Side-chain changes in a nanobody directed at the quinol monooxygenase YgiN

The surface that the nanobody covered on YgiN, a quinol monooxygenase from Flavobacteriaceae, combined a helical face, a loop and the strand following that loop. All structures and effects described here came from computation, and none was measured by experiment.

Target sequence: MKKTIIAHFNVKEAKTTAFLKITKALVKDSNTEIGCITYRFFKEIDRENNYVIYEKYDNESAIEIHNNSKHFQRFIEAVPALLTKEPIIEIF

Starting nanobody sequence: QVQLVESGGGLVQAGDSLRLSCAASGRTVFIPELGWFRQAPGKERERVASINGIDGSTDYADSVKGRFTISRDNAKRTLYLQMNTLKPEDTAVYYCAARSLLGRLYWGQGTQVTVSS

Here is the predicted structure of the unmutated complex.
């Protein structure tokens, strides 16, 4: 079954440029994955330092492929230093 | 928040096998590391086995290598510890643990394993 993931991030103000750079690279590469239907990156208009990644996949196997990818691994290694709190992940 | 619940503990004889389960519930937080720890009476809690949530690689304490196997079922959100050839020295409370992206640890309440001779 198709799966939708919404990931919420709150970013340290001084780290916004670094966050945007690594996240744009993640989005570009994620959209090349066969089982990734969409991978979109948004900023919340009226709440500073809040960002959302909207992801949709063909099935759970596609999510596993994404999670094991080099581009996701690089993101996960870099992003903790850039965040104020744990990301919030919603799966539908 | 993530909630972890262990099951499968009990009283067994040396040489027996036992399989522990750890069910995850609650909000799905990204968990790059999952593991089993144990604490024997009067001793510090020690790591038994871990599994990398990203690439699936595993690591084991020397005392359990070759006897214990960690695994998981992502669809069921469940972590397992298969314990073969149990020894009285394996007697402990076994805890399931998860480490979040920012390093926060989540612990289960533990399940007792008692191995008699």
């Amino acid at each position: 079954m198709k799966k939708t993931i919404i990931a919420h991030f709150n970013v340290k103000e001084a780290k916004t440029t670094a966050f945007l750079k690594i996240t744009k690279a993640l989005v570009k590469d994620s959209n090349t994955e066969i089982g990734c239907i969409t991978y979109r990156f948004f900023k919340e208009i009226d709440r500073e330092n809040n960002y959302v990644i909207y992801e949709k996949y063909d099935n759970e196997s596609a999510i596993e492929i994404h999670n094991n990818s080099k581009h996701f691994q690089r993101f996960i290694e870099a992003v903790p230093a850039l965040l104020t709190k744990e990301p919030i992940i919603e799966i539908f | 928040q993530v909630q972890l619940v262990e099951s499968g503990g009990g009283l067994v004889q040396a040489g027996d096998s036992l399989r522990l389960s750890c069910a995850a519930s609650g909000r799905t937080v990204f968990i790059p590391e999952l593991g089993w720890f144990r604490q024997a009476p009067g001793k510090e809690r020690e790591r038994v086995a871990s599994i990398n949530g990203i690439d699936g690689s595993t690591d084991y304490a020397d005392s359990v290598k070759g006897r214990f196997t960690i695994s998981r079922d992502n669809a069921k959100r469940t972590l397992y510890l298969q314990m073969n050839t149990l020894k009285p020295e394996d007697t402990a409370v076994y805890y399931c643990a998860a480490r979040s992206l920012l390093g926060r640890l989540y612990w289960g309440q533990g399940t007792q394993v008692t191995v008699s001779s």

Residues were numbered sequentially along each chain, without an antibody numbering scheme. At the outset, the binder's CDR1 rested against target F72, I76 and I88, CDR2 met Q73, and CDR3 lay along P80, K85, E86 and P87. Each variant was compared with the parent sequence, meaning the best design up to that point.

The first variant was L102F, in CDR3. The leucine lay against target P80, K85 and E86 and made a backbone hydrogen bond to E86. For this variant, binding was expected to be weaker than the parent's, and the leucine stayed. No reliable bound arrangement emerged, so contacts could not be assigned. A rigid aromatic ring may have fitted this loop less well than a branched aliphatic chain.

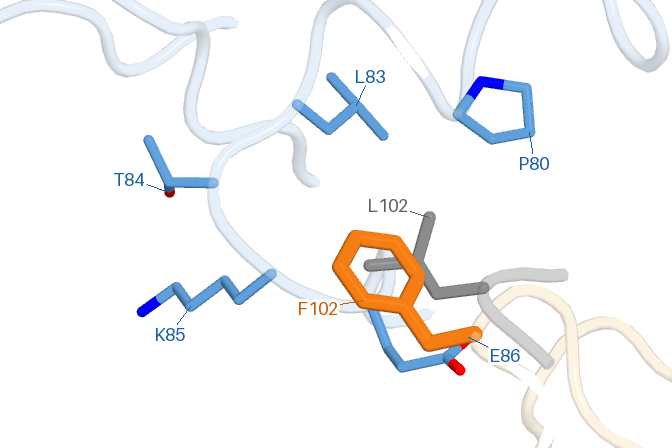
L102F beside target P80, K85 and E86, with the old side chain gray, the new one orange and target residues blue. The close-ups each come from a single predicted structure, whose polar contacts are dashed; the text counts only contacts that most of the models share.

T28R+D55T altered two peripheral positions. T28 in CDR1 only grazed target I89, and D55 in CDR2 grazed N68 and Q73. The predicted comparison favored the variant, which became the parent sequence. R28 formed a backbone-to-backbone hydrogen bond with I89, while T55 remained marginal. Pairing with the target strand plausibly anchored CDR1, although neither change was tested alone.

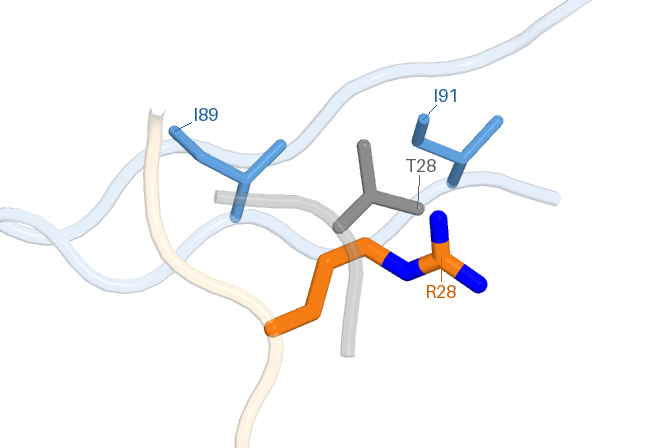
T28R with target I89 and I91.

L102W+R104A replaced the leucine lying against target P80, K85 and E86, together with a CDR3 arginine that brushed E86. The prediction classed this variant as strongly affinity-lowering, and it was discarded. Its placement on the target was uncertain. Tryptophan may have been too bulky, as phenylalanine seemed to be, but removing a positive charge near E86 could also have contributed.

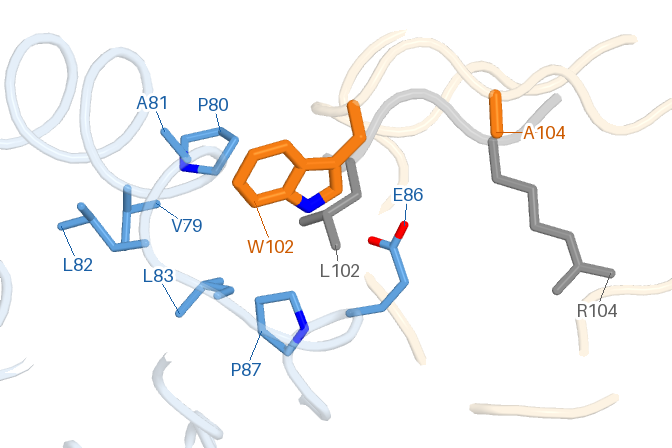
L102W+R104A laid onto the earlier design's pose, near target P80, L83, E86 and P87.

L102F was then made in the parent carrying R28 and T55, where the leucine still had its original contacts and its backbone bond to target E86. The change was expected to weaken binding and was dropped. Once more the model settled on no dependable pose, suggesting that the poor fit of the ring persisted in this background.

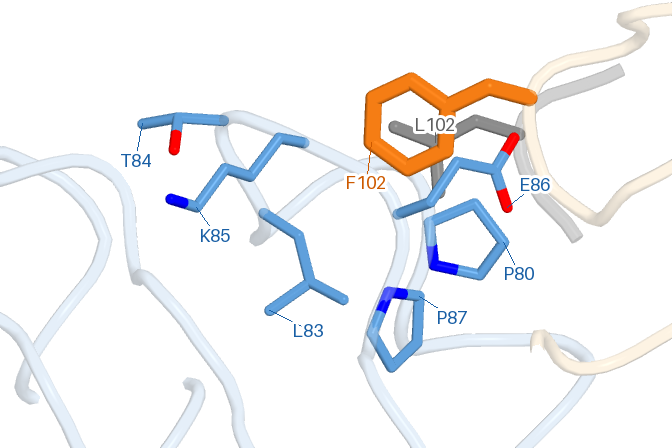
L102F in the updated parent, with target P80, K85, E86 and P87.

I54L+L101V exchanged two aliphatic residues. In the parent, I54 of CDR2 now contacted target N67, F72 and I76, while L101 of CDR3 contacted I76, P80 and P87 and bonded to E86 through its backbone. With both swapped in, the nanobody ended up a weaker predicted binder, so the parent stood. No trustworthy complex was obtained. The shorter valine might have failed to span the hydrophobic patch, but the pair did not isolate that effect.

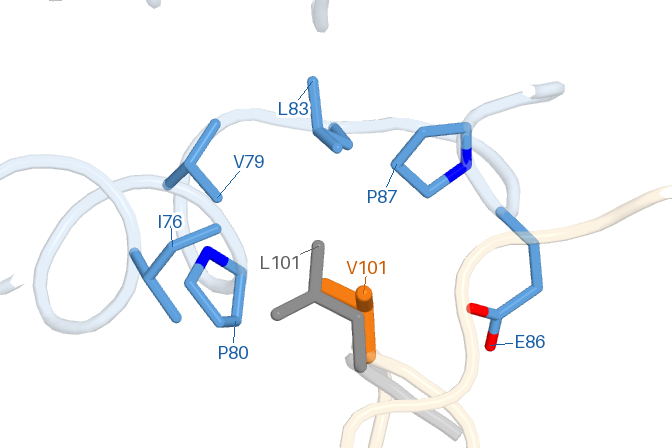
L101V among target I76, V79, P80 and P87.

I54N put a polar amide in place of the isoleucine contacting target N67, F72 and I76. Against the parent, the variant tied on predicted affinity and was not adopted. N54 retained only the F72 contact, which suggested that the other two contributed little in this background.

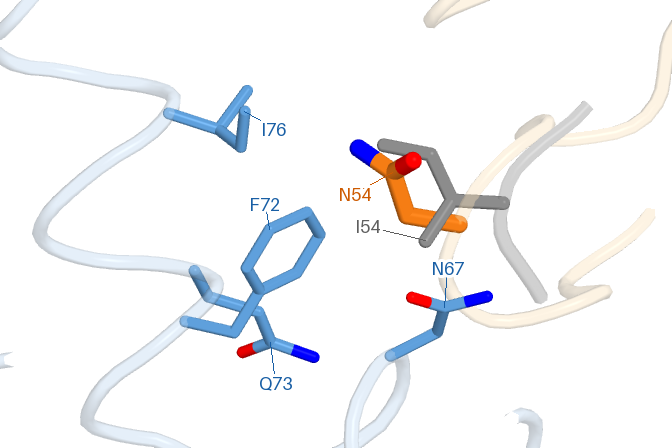
I54N near target N67, F72, Q73 and I76.

R28N shortened and neutralized the residue whose backbone paired with target I89. Binding was expected to be on par with the parent's, and arginine was kept. N28 preserved the pairing and added another hydrogen bond to the I89 backbone. Main-chain pairing does not require a particular side chain, which probably explained the tolerance.

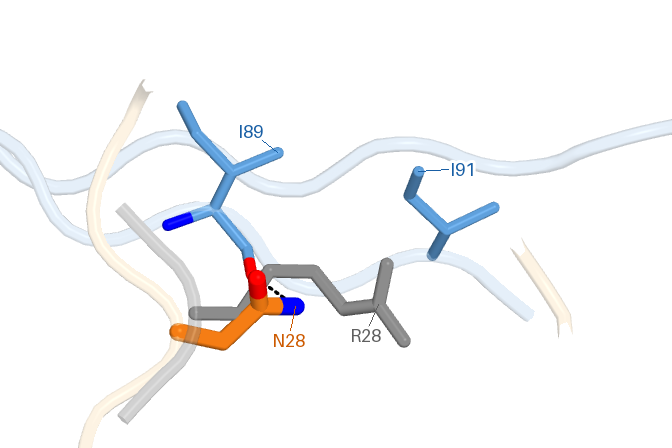
R28N alongside target I89 and I91.

T55Q lengthened a side chain that lay just within reach of target N68 and Q73. The computed comparison found variant and parent about equivalent, so threonine remained. Glutamine touched the same residues just as lightly, apparently finding no use for its extra length.

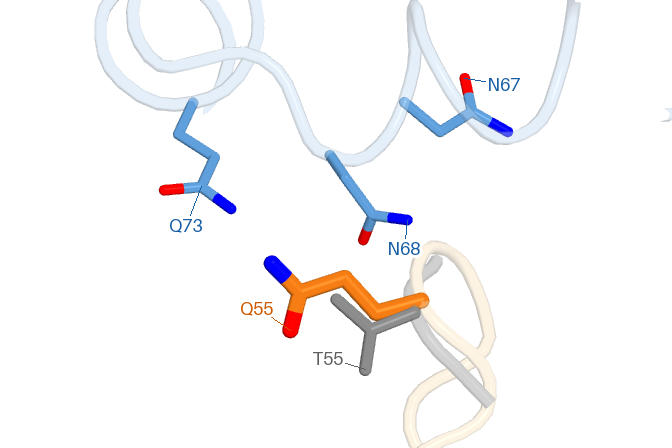
T55Q near target N67, N68 and Q73.

P32L replaced a CDR1 proline that had no consistent contact with the target. The variant was predicted to be affinity-enhancing and became the parent sequence. L32 only brushed target I76, but binder L101 gained contact with V79 while losing its backbone bond to E86. Because proline restricts the backbone, its removal may have let the loops settle differently, making the benefit largely indirect.

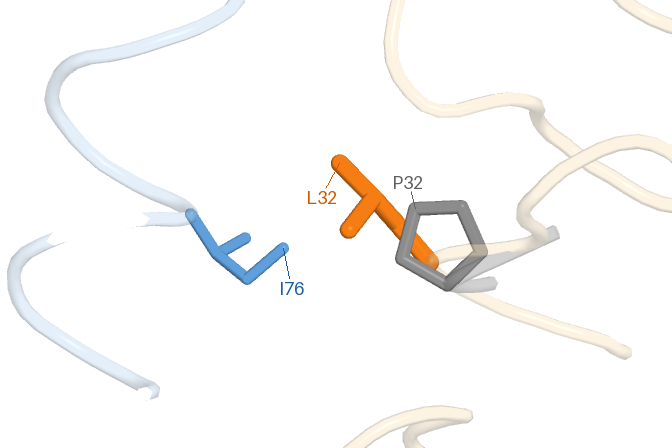
P32L with target I76.

F30H+I54T made two hydrophobic positions more polar. F30 in CDR1 rested on target F72 and I76, and I54 on those two and N67. The pair was expected to weaken binding greatly and was rejected. H30 kept both contacts, while T54 kept N67 and F72 but lost I76. Polar groups may have been costly to bury against this nonpolar face. The earlier tolerance of I54N cast more suspicion on the histidine, without proving it responsible.

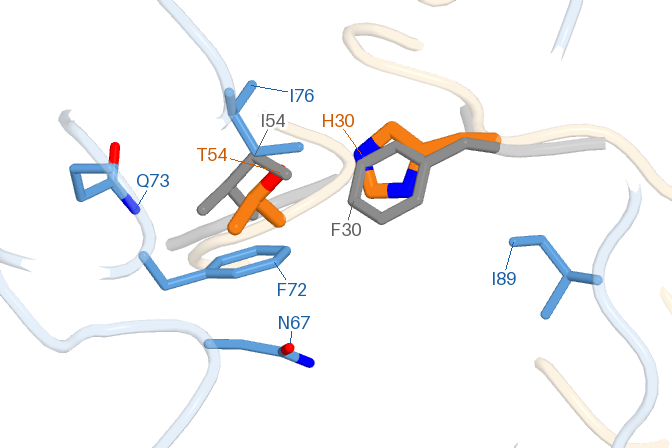
F30H+I54T with target N67, F72, I76 and I89.

R28N+T55D was tested next. By now R28 lay against target I89 and I91 as well as pairing with the I89 backbone, and T55 still skimmed N68 and Q73. These substitutions left a weaker predicted binder, and neither was kept. N28 held the backbone bond but gave up the packing, D55 brushed only N68, and binder L101 lost target V79. Arginine's long chain may have mattered more in this parent than before, though the return of a negative charge at 55 could equally have been at fault.

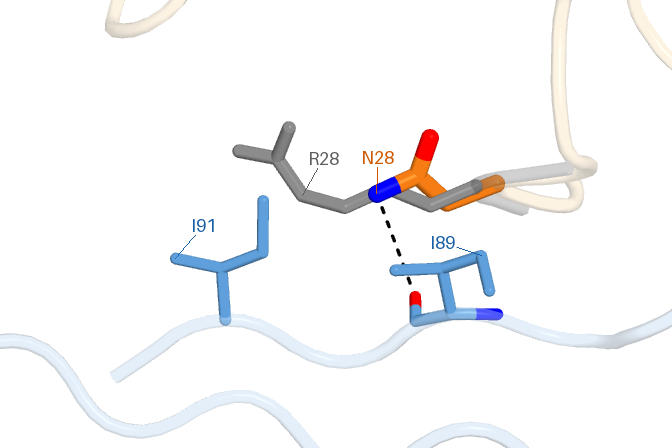
R28N beside target I89 and I91.

V29I added one carbon to a CDR1 residue in contact with target E86. The variant won on predicted affinity and replaced the parent. I29 contacted the same glutamate, so no new partner explained the gain. The larger side chain may simply have filled the space more snugly.

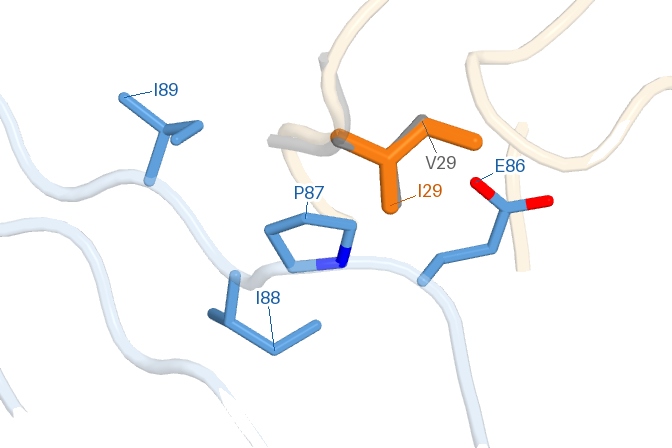
V29I with target E86, P87, I88 and I89.

I29V+T55S trimmed a methyl group from both the isoleucine against target E86 and the threonine near N68 and Q73. Binding was expected to be weaker than the parent's, which was retained. V29 still met E86, S55 grazed only N68, and binder I54 lost target N67. The result agreed with a preference for isoleucine at 29, although serine may have shared the cost.

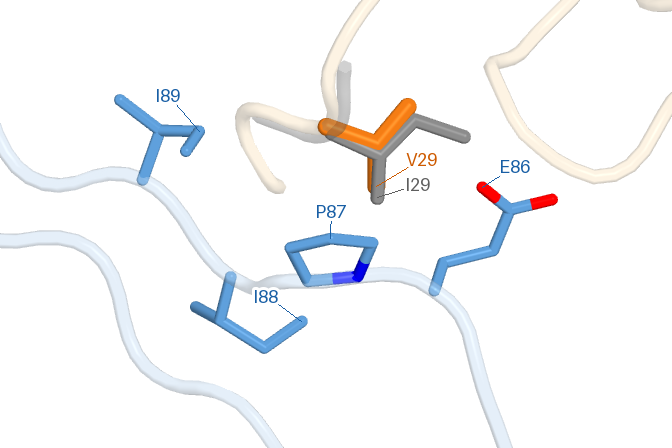
I29V beside target E86, P87, I88 and I89.

R28L+T55V placed nonpolar side chains where arginine lay along target I89 and I91 and threonine brushed N68 and Q73. The prediction put the variant level with the parent, and it was not carried forward. L28 preserved the backbone bond and both packing contacts, while V55 settled against N68. Leucine's ability to stand in for arginine suggested that the target's isoleucines used the hydrocarbon part of the side chain and had little need of its charge.

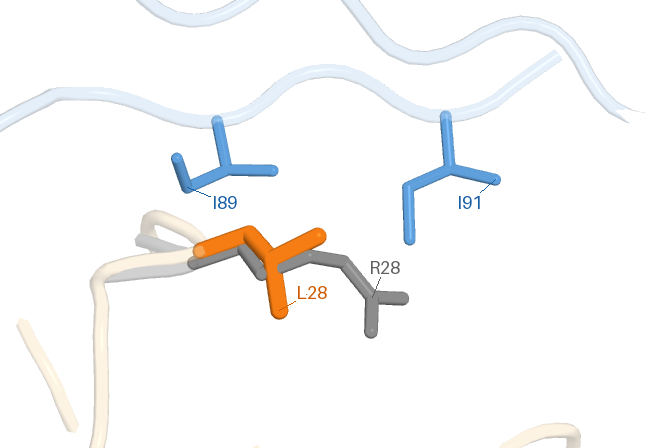
R28L against target I89 and I91.

F30Y+I54L added a hydroxyl to the ring that now touched target F72, I76 and I89, and moved the branch point of the residue now touching N67 and F72. The variant was classed as affinity-enhancing in the prediction and became the parent sequence. Y30 contacted F9, P87 and I89, away from the helical face. L54 covered N67, F72 and I76 and made a backbone hydrogen bond to N67. The two seemed to divide the surface, with tyrosine toward the strands and leucine on the helical face, but their separate contributions were unresolved.

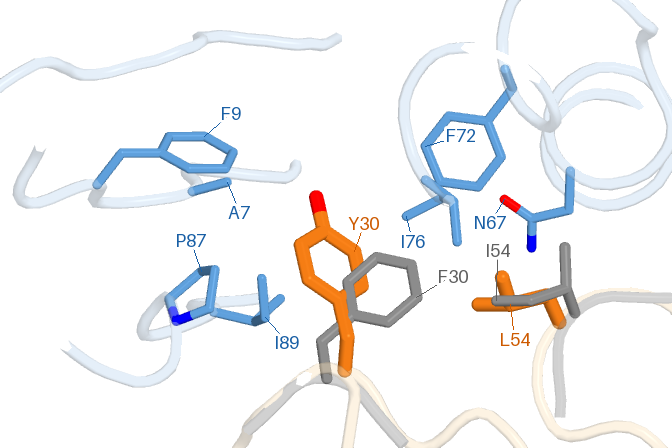
F30Y+I54L with target F9, N67, F72, I76, P87 and I89.

L105D introduced a negative charge at a CDR3 position with no regular target contact. It was expected to leave binding essentially as it was, and leucine stayed. The aspartate also made no lasting contact, so the position probably lay outside the interface.

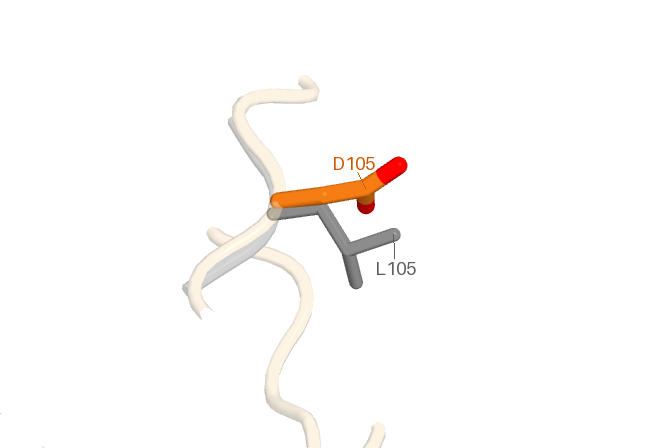
L105D, with no target residue close enough to be drawn.

I31F+L54I enlarged a CDR1 residue that did not engage the target and replaced the leucine that covered target N67, F72 and I76 and bonded to N67. The nanobody ended up with much the same predicted binding as the parent, which was kept. F31 remained out of contact. I54 kept all three packing partners but lacked the hydrogen bond, and binder Y30 lost target F9. Neither lost interaction appeared essential, which hinted that tyrosine had supplied more of the preceding gain than leucine.

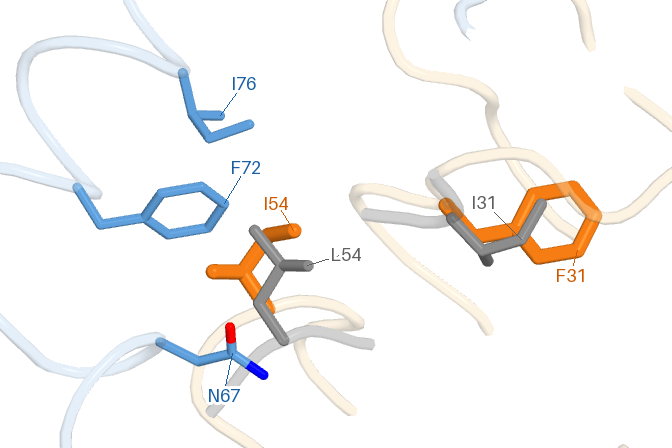
L54I+I31F with target N67, F72 and I76.

L101F enlarged the leucine seated among target I76, P80 and P87. Against the parent, the variant lost heavily on predicted affinity and was set aside. F101 reached further, adding F9, F75, V79 and L83, and binder Y30 gained contact with target A7 and a backbone bond to P87. However, binder R28 lost its bond to I89 and its packing against I89 and I91, while binder R27 came close to the similarly charged target K85. The ring apparently won its extra contacts by displacing CDR1 from the strand.

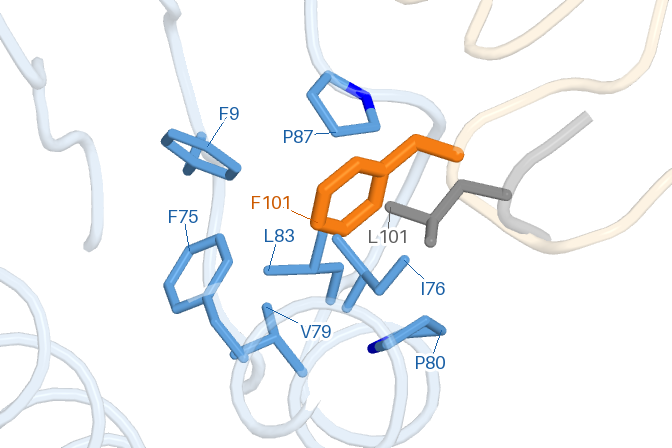
L101F among target F9, F75, I76, V79, P80, L83 and P87.

The best design overall was therefore the one obtained with F30Y+I54L, which carried T28R+V29I+F30Y+P32L+I54L+D55T relative to the start. Its predicted binding was far better than the starting nanobody's, and its interface was modelled with confidence.

Final nanobody sequence: QVQLVESGGGLVQAGDSLRLSCAASGRRIYILELGWFRQAPGKERERVASINGLTGSTDYADSVKGRFTISRDNAKRTLYLQMNTLKPEDTAVYYCAARSLLGRLYWGQGTQVTVSS

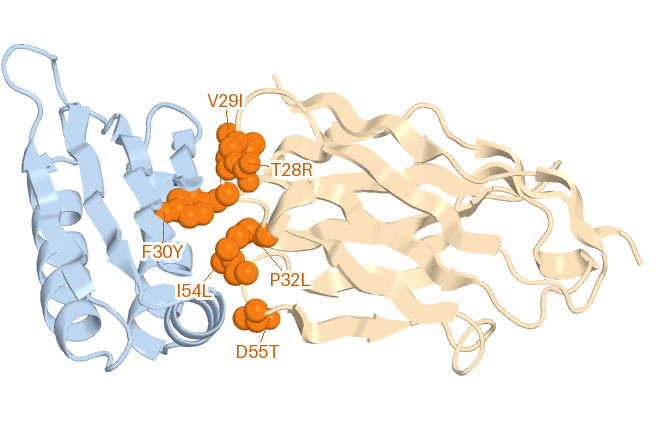
The final complex, with the target pale blue, the binder pale orange and side chains that differ from the start shown as orange spheres.

Taken together, the predictions favored a binder whose CDR1 followed the target strand, with R27 against target I88 and the backbone of residue 28 paired with I89. Arginine or leucine at binder position 28 could cover target I89 and I91. Isoleucine was preferred to valine at 29 beside target E86, tyrosine suited position 30 near F9, P87 and I89, and leucine was preferred to proline at 32. On the helical face, leucine or isoleucine at binder position 54 covered target N67, F72 and I76, while binder positions 31, 55 and 105 accepted some variation.

In CDR3, the favored arrangement kept binder S100 hydrogen-bonded to target E86, L101 among I76, P80 and P87, and L102 against the loop with its backbone bond to E86. The predictions argued against aromatic rings at 101 or 102, against making 30 and 54 more polar together with histidine and threonine, and against gaining contacts at the expense of the pairing between CDR1 and the target strand.